Our starting design is a nanobody that sits against a bacterial SgcJ/EcaC family oxidoreductase, on a surface made mostly of loops. Every structure and outcome here is a computed prediction, and nothing has been measured in an assay.

The target sequence is: MDLDSSIESIVSTIENGWNEKKGEKYAEAFTEDAEFISITGKYLSGKNEITEWHNDIFEGVYSNTMLKVTVERTRQITDEIASVDSHFEFLQKGGTYFAPGWVLSHAVLKNTNEGWKILQLNNTVPYEPSR

The starting nanobody is: QVQLQESGGGLVQPGGSLRLSCAASGSTFSIFAMGWYRQVPGKERELVATIIGNIVWLFADSARGRFTISRGNAKNTVYLQMNNLKPEDTAVYYCWSLNVTESFSSTWGQGTQVTVSS

In silico complex, binder last:
């Protein structure tokens, strides 16, 4: 599967996993050895930790939210490595934002026998000065 | 547990100003983010502003240029300065926190009424 088709599949997988509140579905987009850094600096190692952490937030604070992912930029770096920058928007069911609103997500993808998967994902709260 | 206490709401004429305060207590070391929502009866709560460390975001488009969120020196108090108030700003304003330990939790204040009357 080429990079663009894999990115579309990854986006669909993480949106569906979030919107269904299923950490294991969300984590299908990741490699088994993937690393994840949350906006709070929580470091998750491996698909199992990514699954369980997402299940925890889906049972709590984010239980009534929707995720919308918009890809901003892609770079194929090698035949095996790419990066993707995206906006992750956290929404209430009526379409207004849920705090913190949205984050910038930087993903490193690895080309696997099953197509491209997320090897590393880091989320960042972008700075916007008070105006 | 985190507790939030709002103050500073009230009745004000259009064009006036109010400063809302939210004091956090309890397990305040766990607070990752604080902010303000507002709610008109029968409508969904609207995120107004958040603050994470010194990073501030304003989300209510109608409040842009009029509202400012800031943090007090004690770190556990957050303010919403509301200037040039309009009748559409009438709502219950809720302080909110996102708390992080091994997992995420949230805390809501009791709410403070802001009424902008002609």
């Amino acid at each position: 599967m080429d990079l663009d088709s894999s990115i579309e599949s990854i986006v669909s997988t993480i949106e569906n996993g979030w919107n269904e509140k299923k950490g294991e579905k969300y984590a299908e987009a990741f490699t088994e050895d993937a690393e994840f850094i949350s906006i709070t600096g929580k470091y998750l190692s491996g698909k199992n930790e990514i699954t369980e952490w997402h299940n925890d937030i889906f049972e709590g604070v984010y239980s009534n939210t929707m995720l919308k992912v918009t890809v901003e930029r892609t770079r194929q770096i090698t035949d095996e490595i790419a990066s993707v920058d995206s906006h992750f928007e956290f929404l209430q069911k009526g379409g207004t934002y849920f705090a913190p609103g949205w984050v910038l997500s930087h993903a490193v993808l690895k080309n696997t026998n099953e197509g491209w998967k997320i090897l590393q994902l880091n989320n960042t709260v972008p700075y916007e000065p008070s105006r | 547990q985190v507790q939030l206490q709002e103050s500073g709401g009230g009745l004000v004429q259009p064009g006036g100003s109010l400063r809302l305060s939210c004091a956090a207590s309890g397990s305040t070391f766990s607070i990752f983010a604080m902010g303000w929502y507002r709610q008109v009866p029968g409508k969904e709560r609207e995120l107004v502003a958040t603050i994470i460390g010194n990073i501030v975001w304003l989300f209510a488009d109608s409040a842009r240029g009029r509202f400012t969120i800031s943090r007090g020196n004690a770190k556990n108090t957050v303010y919403l300065q509301m200037n040039n108030l309009k009748p559409e700003d009438t709502a219950v304003y809720y302080c909110w926190s996102l708390n992080v330990t091994e997992s995420f939790s949230s805390t809501w204040g009791q709410g403070t009424q802001v009424t902008v009357s002609s």

Numbering runs sequentially along each chain, and residues belong to the nanobody unless called the target's. In CDR1, Phe32 rests on target Ile39 and Thr40. CDR2 lays hydrophobic side chains across target Tyr97, Gly101, Val125 and Tyr127, while CDR3 covers a patch around target Trp53, Ile57 and Val61. The framework joins in, with Tyr37, Glu44 and Arg45 hydrogen bonding to the target loop that holds Gln92 and Ala99.

Ile52 and Trp57 both lean on target Val125, Val56 grazes target Glu128 and Pro129, and Leu98 meets target Val61. Does changing Ile52 to Trp, Val56 to His, Trp57 to Ile and Leu98 to Phe make the binder less effective? Yes, it is predicted to be far less effective. No reliable pose emerges, so contacts cannot tell us which mutation is responsible.

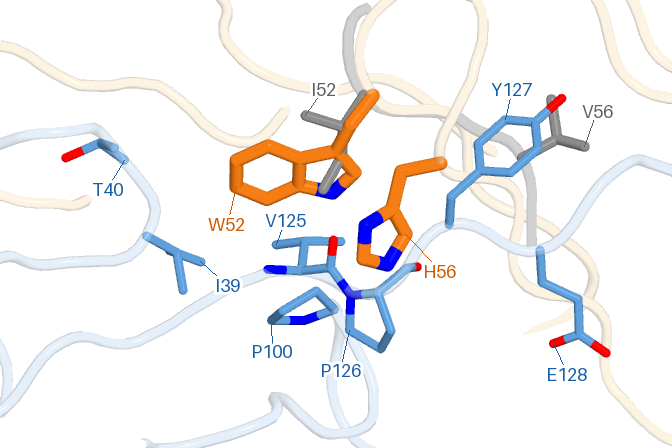
Val56 to His and Ile52 to Trp are laid onto the earlier pose near target Val125 and Glu128, with old side chains gray, new ones orange and target residues blue. These views use one predicted model apiece and draw its polar contacts as dashes; the description keeps to bonds found in a majority of the models.

Phe59 lies against target Tyr97 and Gly101, and Val100 against target Thr40. Would you agree that Phe59 to Trp with Val100 to Leu makes a better binder? The prediction disagrees: it binds far worse, with no dependable pose. Both side chains grow, so crowding is one possible cause.

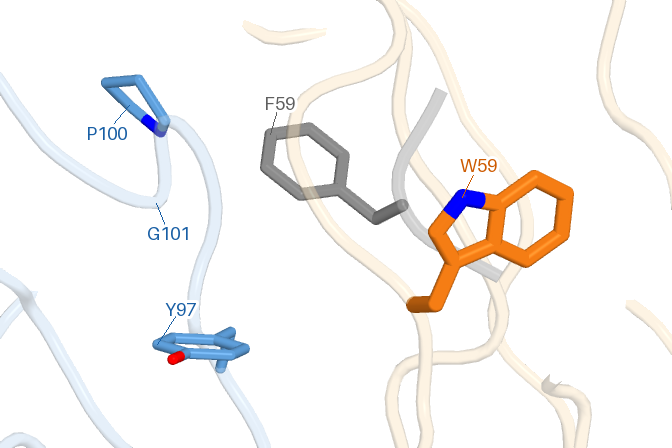
Phe59 to Trp is shown beside target Tyr97, Pro100 and Gly101.

Phe104 nestles among target Thr40, Trp53, Ile57, Val61 and Tyr62. Glu102 and Ser105 just brush target Lys42 and Val61 respectively, and Trp57 covers target Val125. Is the combination of Trp57 to Tyr, Glu102 to Asp, Phe104 to Ser and Ser105 to Phe an upgrade? No, it is a large predicted downgrade. The mutant cannot be placed with confidence, though we might suspect that a small polar serine poorly suits that hydrophobic patch.

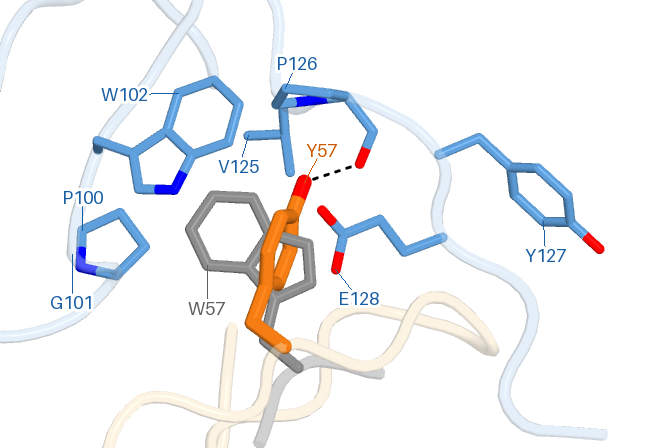
Trp57 to Tyr appears near target Pro100, Trp102 and Val125.

Is binding lost with Trp57 to Val and Leu98 to Val, where the old residues touch target Val125 and Val61 respectively? Yes, computed binding declines sharply, and the pose is uncertain. Valine is still hydrophobic, but it may be too short to reach those partners.

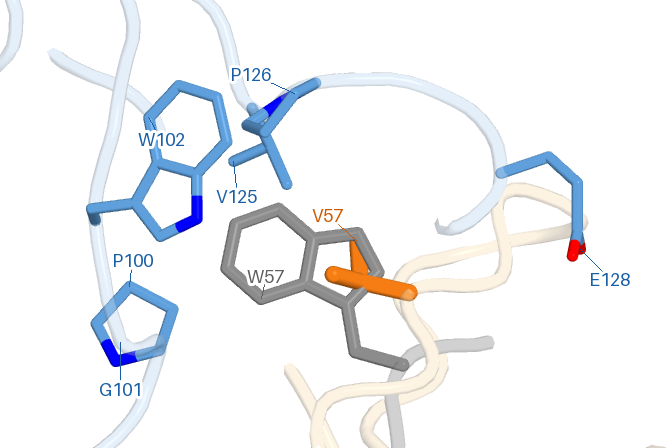
Trp57 to Val is drawn with target Pro100, Trp102 and Val125.

Val56 only skims target Glu128 and Pro129, whereas Val100 sits on target Thr40. How does Val56 to Pro with Val100 to Ala fare? It is predicted to fare far worse, leaving no trustworthy pose to inspect. Alanine may give up useful packing, or proline may constrain the backbone awkwardly in this sequence.

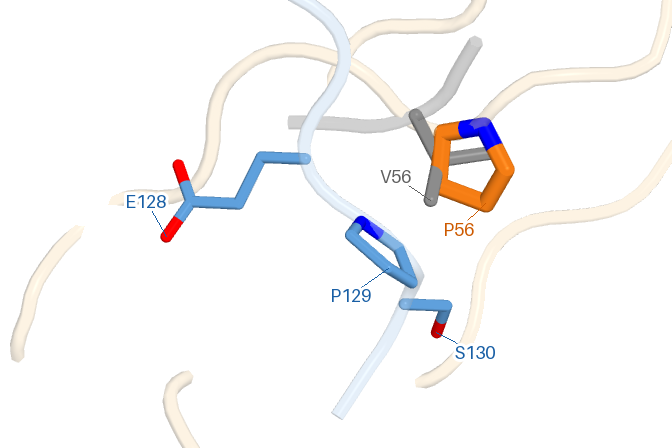
Val56 to Pro is laid onto the earlier pose beside target Glu128, Pro129 and Ser130.

Ile52 contacts target Val125, and Ile55 contacts target Tyr127. Are Ile52 to Tyr and Ile55 to Met likely to hurt the interaction? Yes, they are expected to hurt it, so the starting design is still the best design so far. Both new residues keep the old partners, while Phe104 trades target Ile57 for target Ile39. That hints at a shift in how the binder sits, but does not clearly explain the loss.

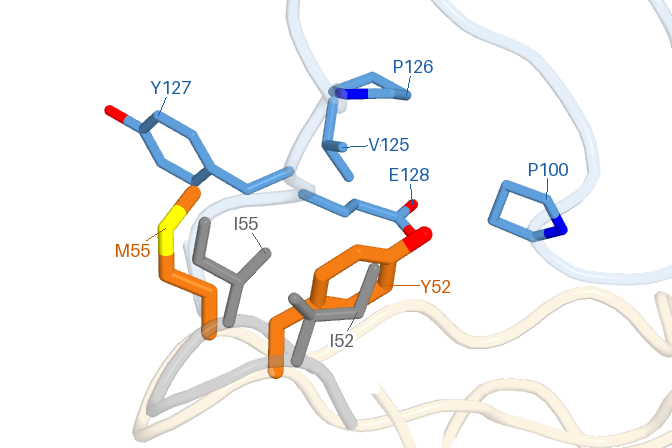
Ile55 to Met and Ile52 to Tyr are shown against target Val125 and Tyr127.

Recall that Ile52 rests on target Val125, and Phe59 on target Tyr97 and Gly101. Do Ile52 to Leu and Phe59 to Leu render the binder less effective? Yes, much less effective in the prediction, and no convincing pose is found. Since both positions stay hydrophobic, shape probably matters at one or both.

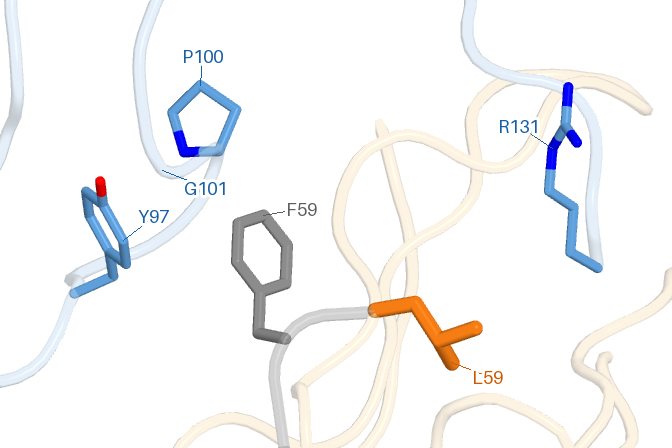
Phe59 to Leu is laid onto the earlier pose near target Tyr97, Pro100 and Gly101.

Val56 grazes target Glu128 and Pro129, Leu58 grazes target Arg131, Thr101 has no lasting partner, and Phe104 fills the patch around target Trp53 and Val61. Suppose I claim that Val56 to Pro, Leu58 to Phe, Thr101 to Gly and Phe104 to Leu give a better binder. Do you agree? The prediction agrees that it binds better, and we carry all four forward.

Phe58 now meets target Tyr97, Leu104 keeps only target Val61, and Pro56 and Gly101 make no stable contact. Thr50 reaches target Pro100 and Trp57 hydrogen bonds to the backbone of target Trp102, although Phe59 and Leu98 lose their packing. CDR2 may have settled differently, but no single mutation can take the credit.

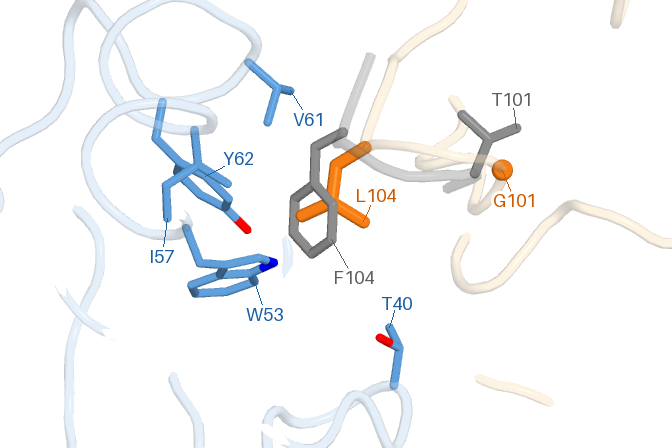
Phe104 to Leu and Thr101 to Gly appear with target Trp53, Ile57, Val61 and Tyr62.

Besides that hydrogen bond, Trp57 now touches target Pro100, Trp102, Val125 and Pro126, while Phe58 lies on target Tyr97. Is Trp57 to Arg with Phe58 to Met an upgrade? Yes, a predicted upgrade, and we keep both. Arg57 retains the hydrogen bond, lies along target Trp102 and Val125, and forms a salt bridge with target Glu128, which Met58 only brushes. Phe59 recovers target Tyr97 and Gly101, and Glu44 gains target Lys93. Arginine plausibly suits this spot because its long stem can pack while its tip makes polar contacts.

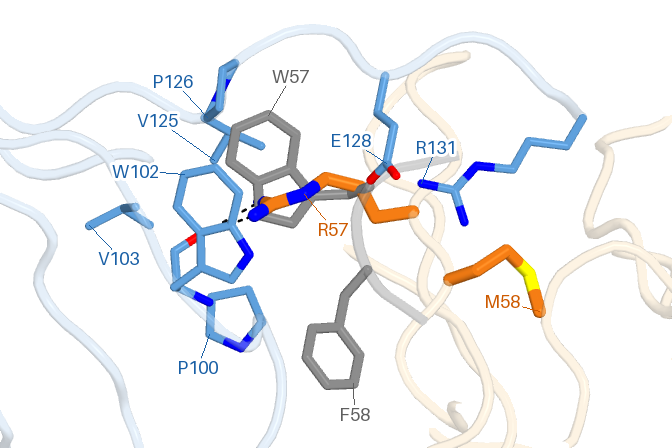
Trp57 to Arg and Phe58 to Met are drawn near target Trp102, Val125 and Glu128.

Ser103 hydrogen bonds to target Asp56, and Ser106 scarcely reaches target Val61. Is binding lost with Ser103 to Lys and Ser106 to Gln? No, predicted binding is gained, and this mutant becomes the best design so far. Lys103 lies against target Asp56, and Gln106 takes over target Val61 from Leu104. Longer reach and a positive charge near an acid may both help, although no salt bridge appears there.

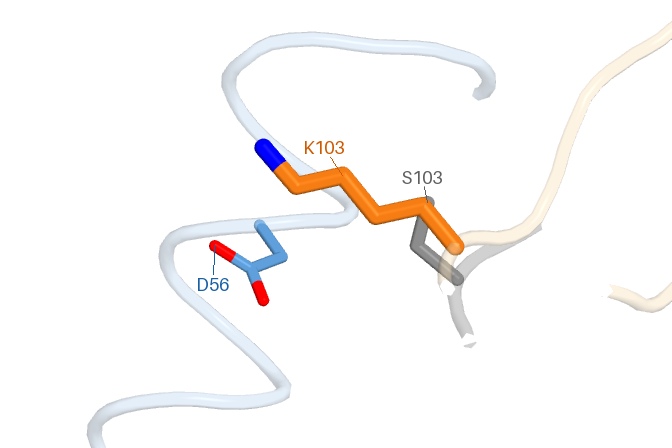
Ser103 to Lys is shown beside target Asp56.

In this design, Arg57 hydrogen bonds to the backbone of target Pro100 and Trp102, and Phe59 covers target Tyr97, Pro100 and Gly101. Ile55 touches target Tyr127, and Pro56 has no steady partner. How do Ile55 to Val, Pro56 to Leu, Arg57 to Leu and Phe59 to Leu fare together? They are computed to fare far worse. Val55 keeps its partner, Leu56 makes only glancing contacts, and Met58 gains target Tyr97. Leu57 meets target Pro100 and Val125 without hydrogen bonding, and Leu59 loses its hold, so these two positions are the likeliest causes.

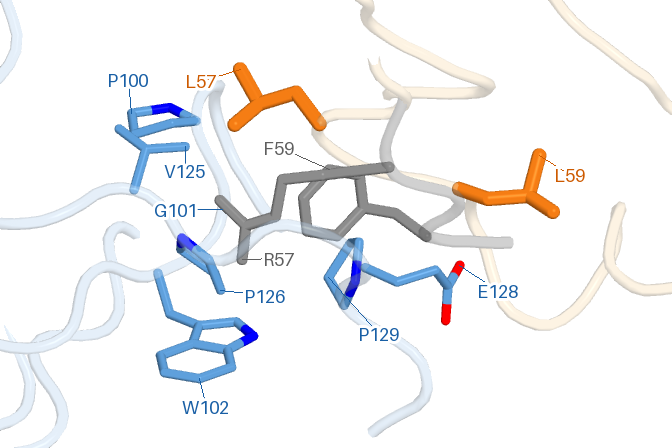
Arg57 to Leu and Phe59 to Leu appear with target Pro100, Gly101, Trp102 and Val125.

Arg57 and Phe59 grip the stretch around target Pro100, while Leu98 again rests on target Val61, which Ser105 grazes. Are Arg57 to Pro, Phe59 to Leu, Leu98 to His and Ser105 to Gly likely to hurt? Yes, they are predicted to hurt badly. Without a reliable pose the cause is uncertain, though proline cannot donate the hydrogen bonds that arginine does.

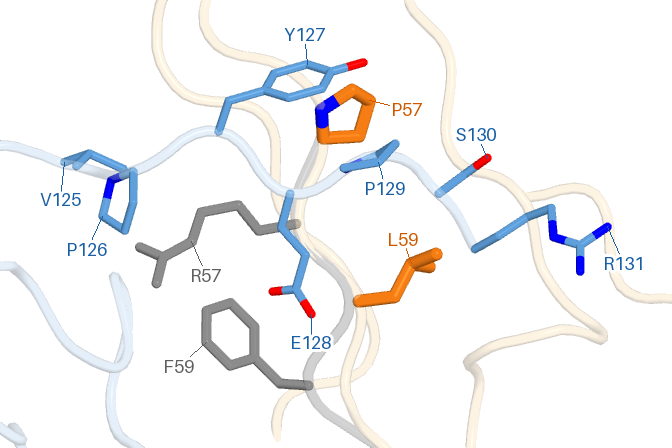
Arg57 to Pro and Phe59 to Leu are laid onto the earlier pose near target Val125 through Arg131.

Pro56 makes no lasting contact, and Gln106 leans on target Val61. Does Pro56 to Tyr with Gln106 to Leu leave the binder less effective? Yes, it is modelled as less effective. Tyr56 reaches target Val125 and Pro126, Leu106 touches target Val61 and Phe98, and Thr50 and Trp96 engage target Pro100. But Arg57 loses its backbone hydrogen bonds and its contact with target Val125, which may outweigh those gains.

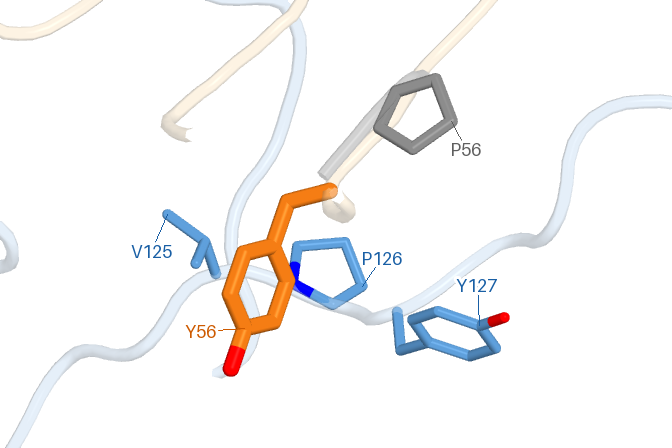
Pro56 to Tyr is shown near target Val125, Pro126 and Tyr127, with the old binder laid onto the new pose.

Leu98 presses on target Val61, and Ser105 only skims it. Would you agree that Leu98 to Pro with Ser105 to Asn beats the best design so far? The prediction disagrees: it binds far worse, and its placement is uncertain. Proline might distort the base of CDR3, but we have no contacts to confirm that.

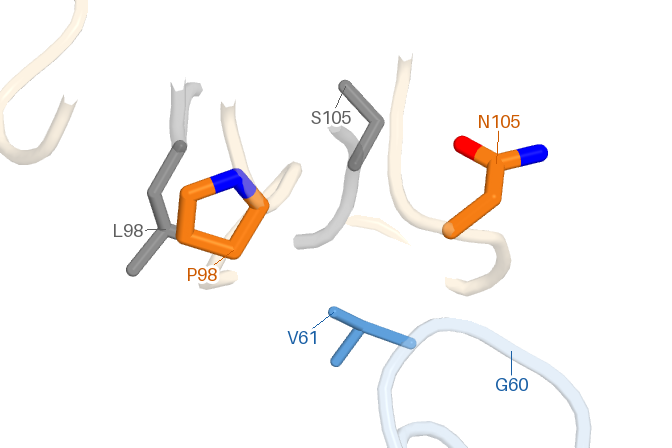
Leu98 to Pro and Ser105 to Asn are drawn beside target Gly60 and Val61.

Arg57 bonds to the backbone of target Pro100 and Trp102, and Phe59 lies over target Tyr97, Pro100 and Gly101. Is Arg57 to Tyr with Phe59 to Tyr an upgrade? No, it is a steep predicted downgrade. Tyr57 touches target Pro100, Val125 and Pro126 but keeps only the hydrogen bond to target Trp102, and Tyr59 has no stable contact. The lost charge at 57 or the added hydroxyl at 59 could be responsible.

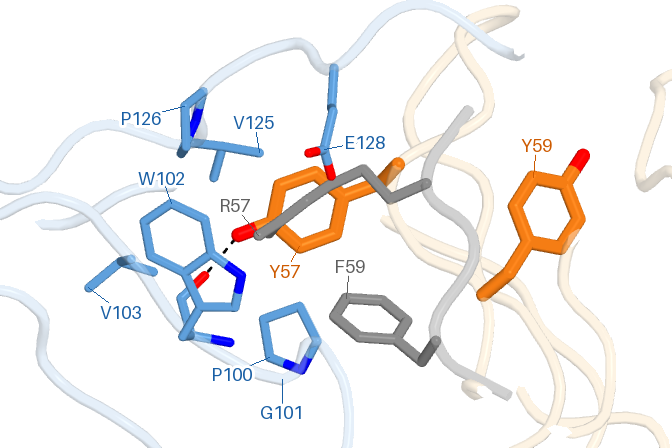
Arg57 to Tyr and Phe59 to Tyr appear near target Pro100, Trp102 and Val125.

The best design overall therefore carries Val56 to Pro, Trp57 to Arg, Leu58 to Met, Thr101 to Gly, Ser103 to Lys, Phe104 to Leu and Ser106 to Gln. It is predicted to bind far better than the start, with a confidently modelled interface.

Its sequence is: QVQLQESGGGLVQPGGSLRLSCAASGSTFSIFAMGWYRQVPGKERELVATIIGNIPRMFADSARGRFTISRGNAKNTVYLQMNNLKPEDTAVYYCWSLNVGEKLSQTWGQGTQVTVSS

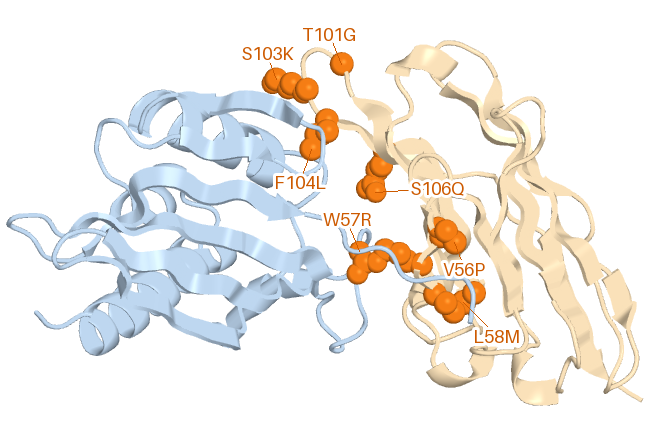
The whole final complex shows the target in pale blue and the binder in pale orange, with side chains that differ from the start as orange spheres.

So what does this target want? Since mutations always came in groups, each preference is an inference. In CDR2, the predictions favor a long hydrogen bond donor, Arg57, for the backbone of target Pro100 and Trp102, with Phe59 over target Tyr97 and isoleucines at 52 and 55 for target Val125 and Tyr127. In CDR3, they favor hydrophobic Leu98 on target Val61, Val100 on target Thr40, and Leu104, which ends up on target Trp53 and Ile57. Long polar side chains at 103 and 106 reach target Asp56 and Val61.

Phe32, Trp96 and framework residues Tyr37, Glu44, Arg45 and Leu47 support the interface, as does Arg64, which holds the final salt bridge to target Glu128, but none was varied. The predictions discourage replacing Phe59, Ile52 or Leu98, even conservatively, putting an aliphatic residue at 57, or adding packing at the cost of Arg57's hydrogen bonds.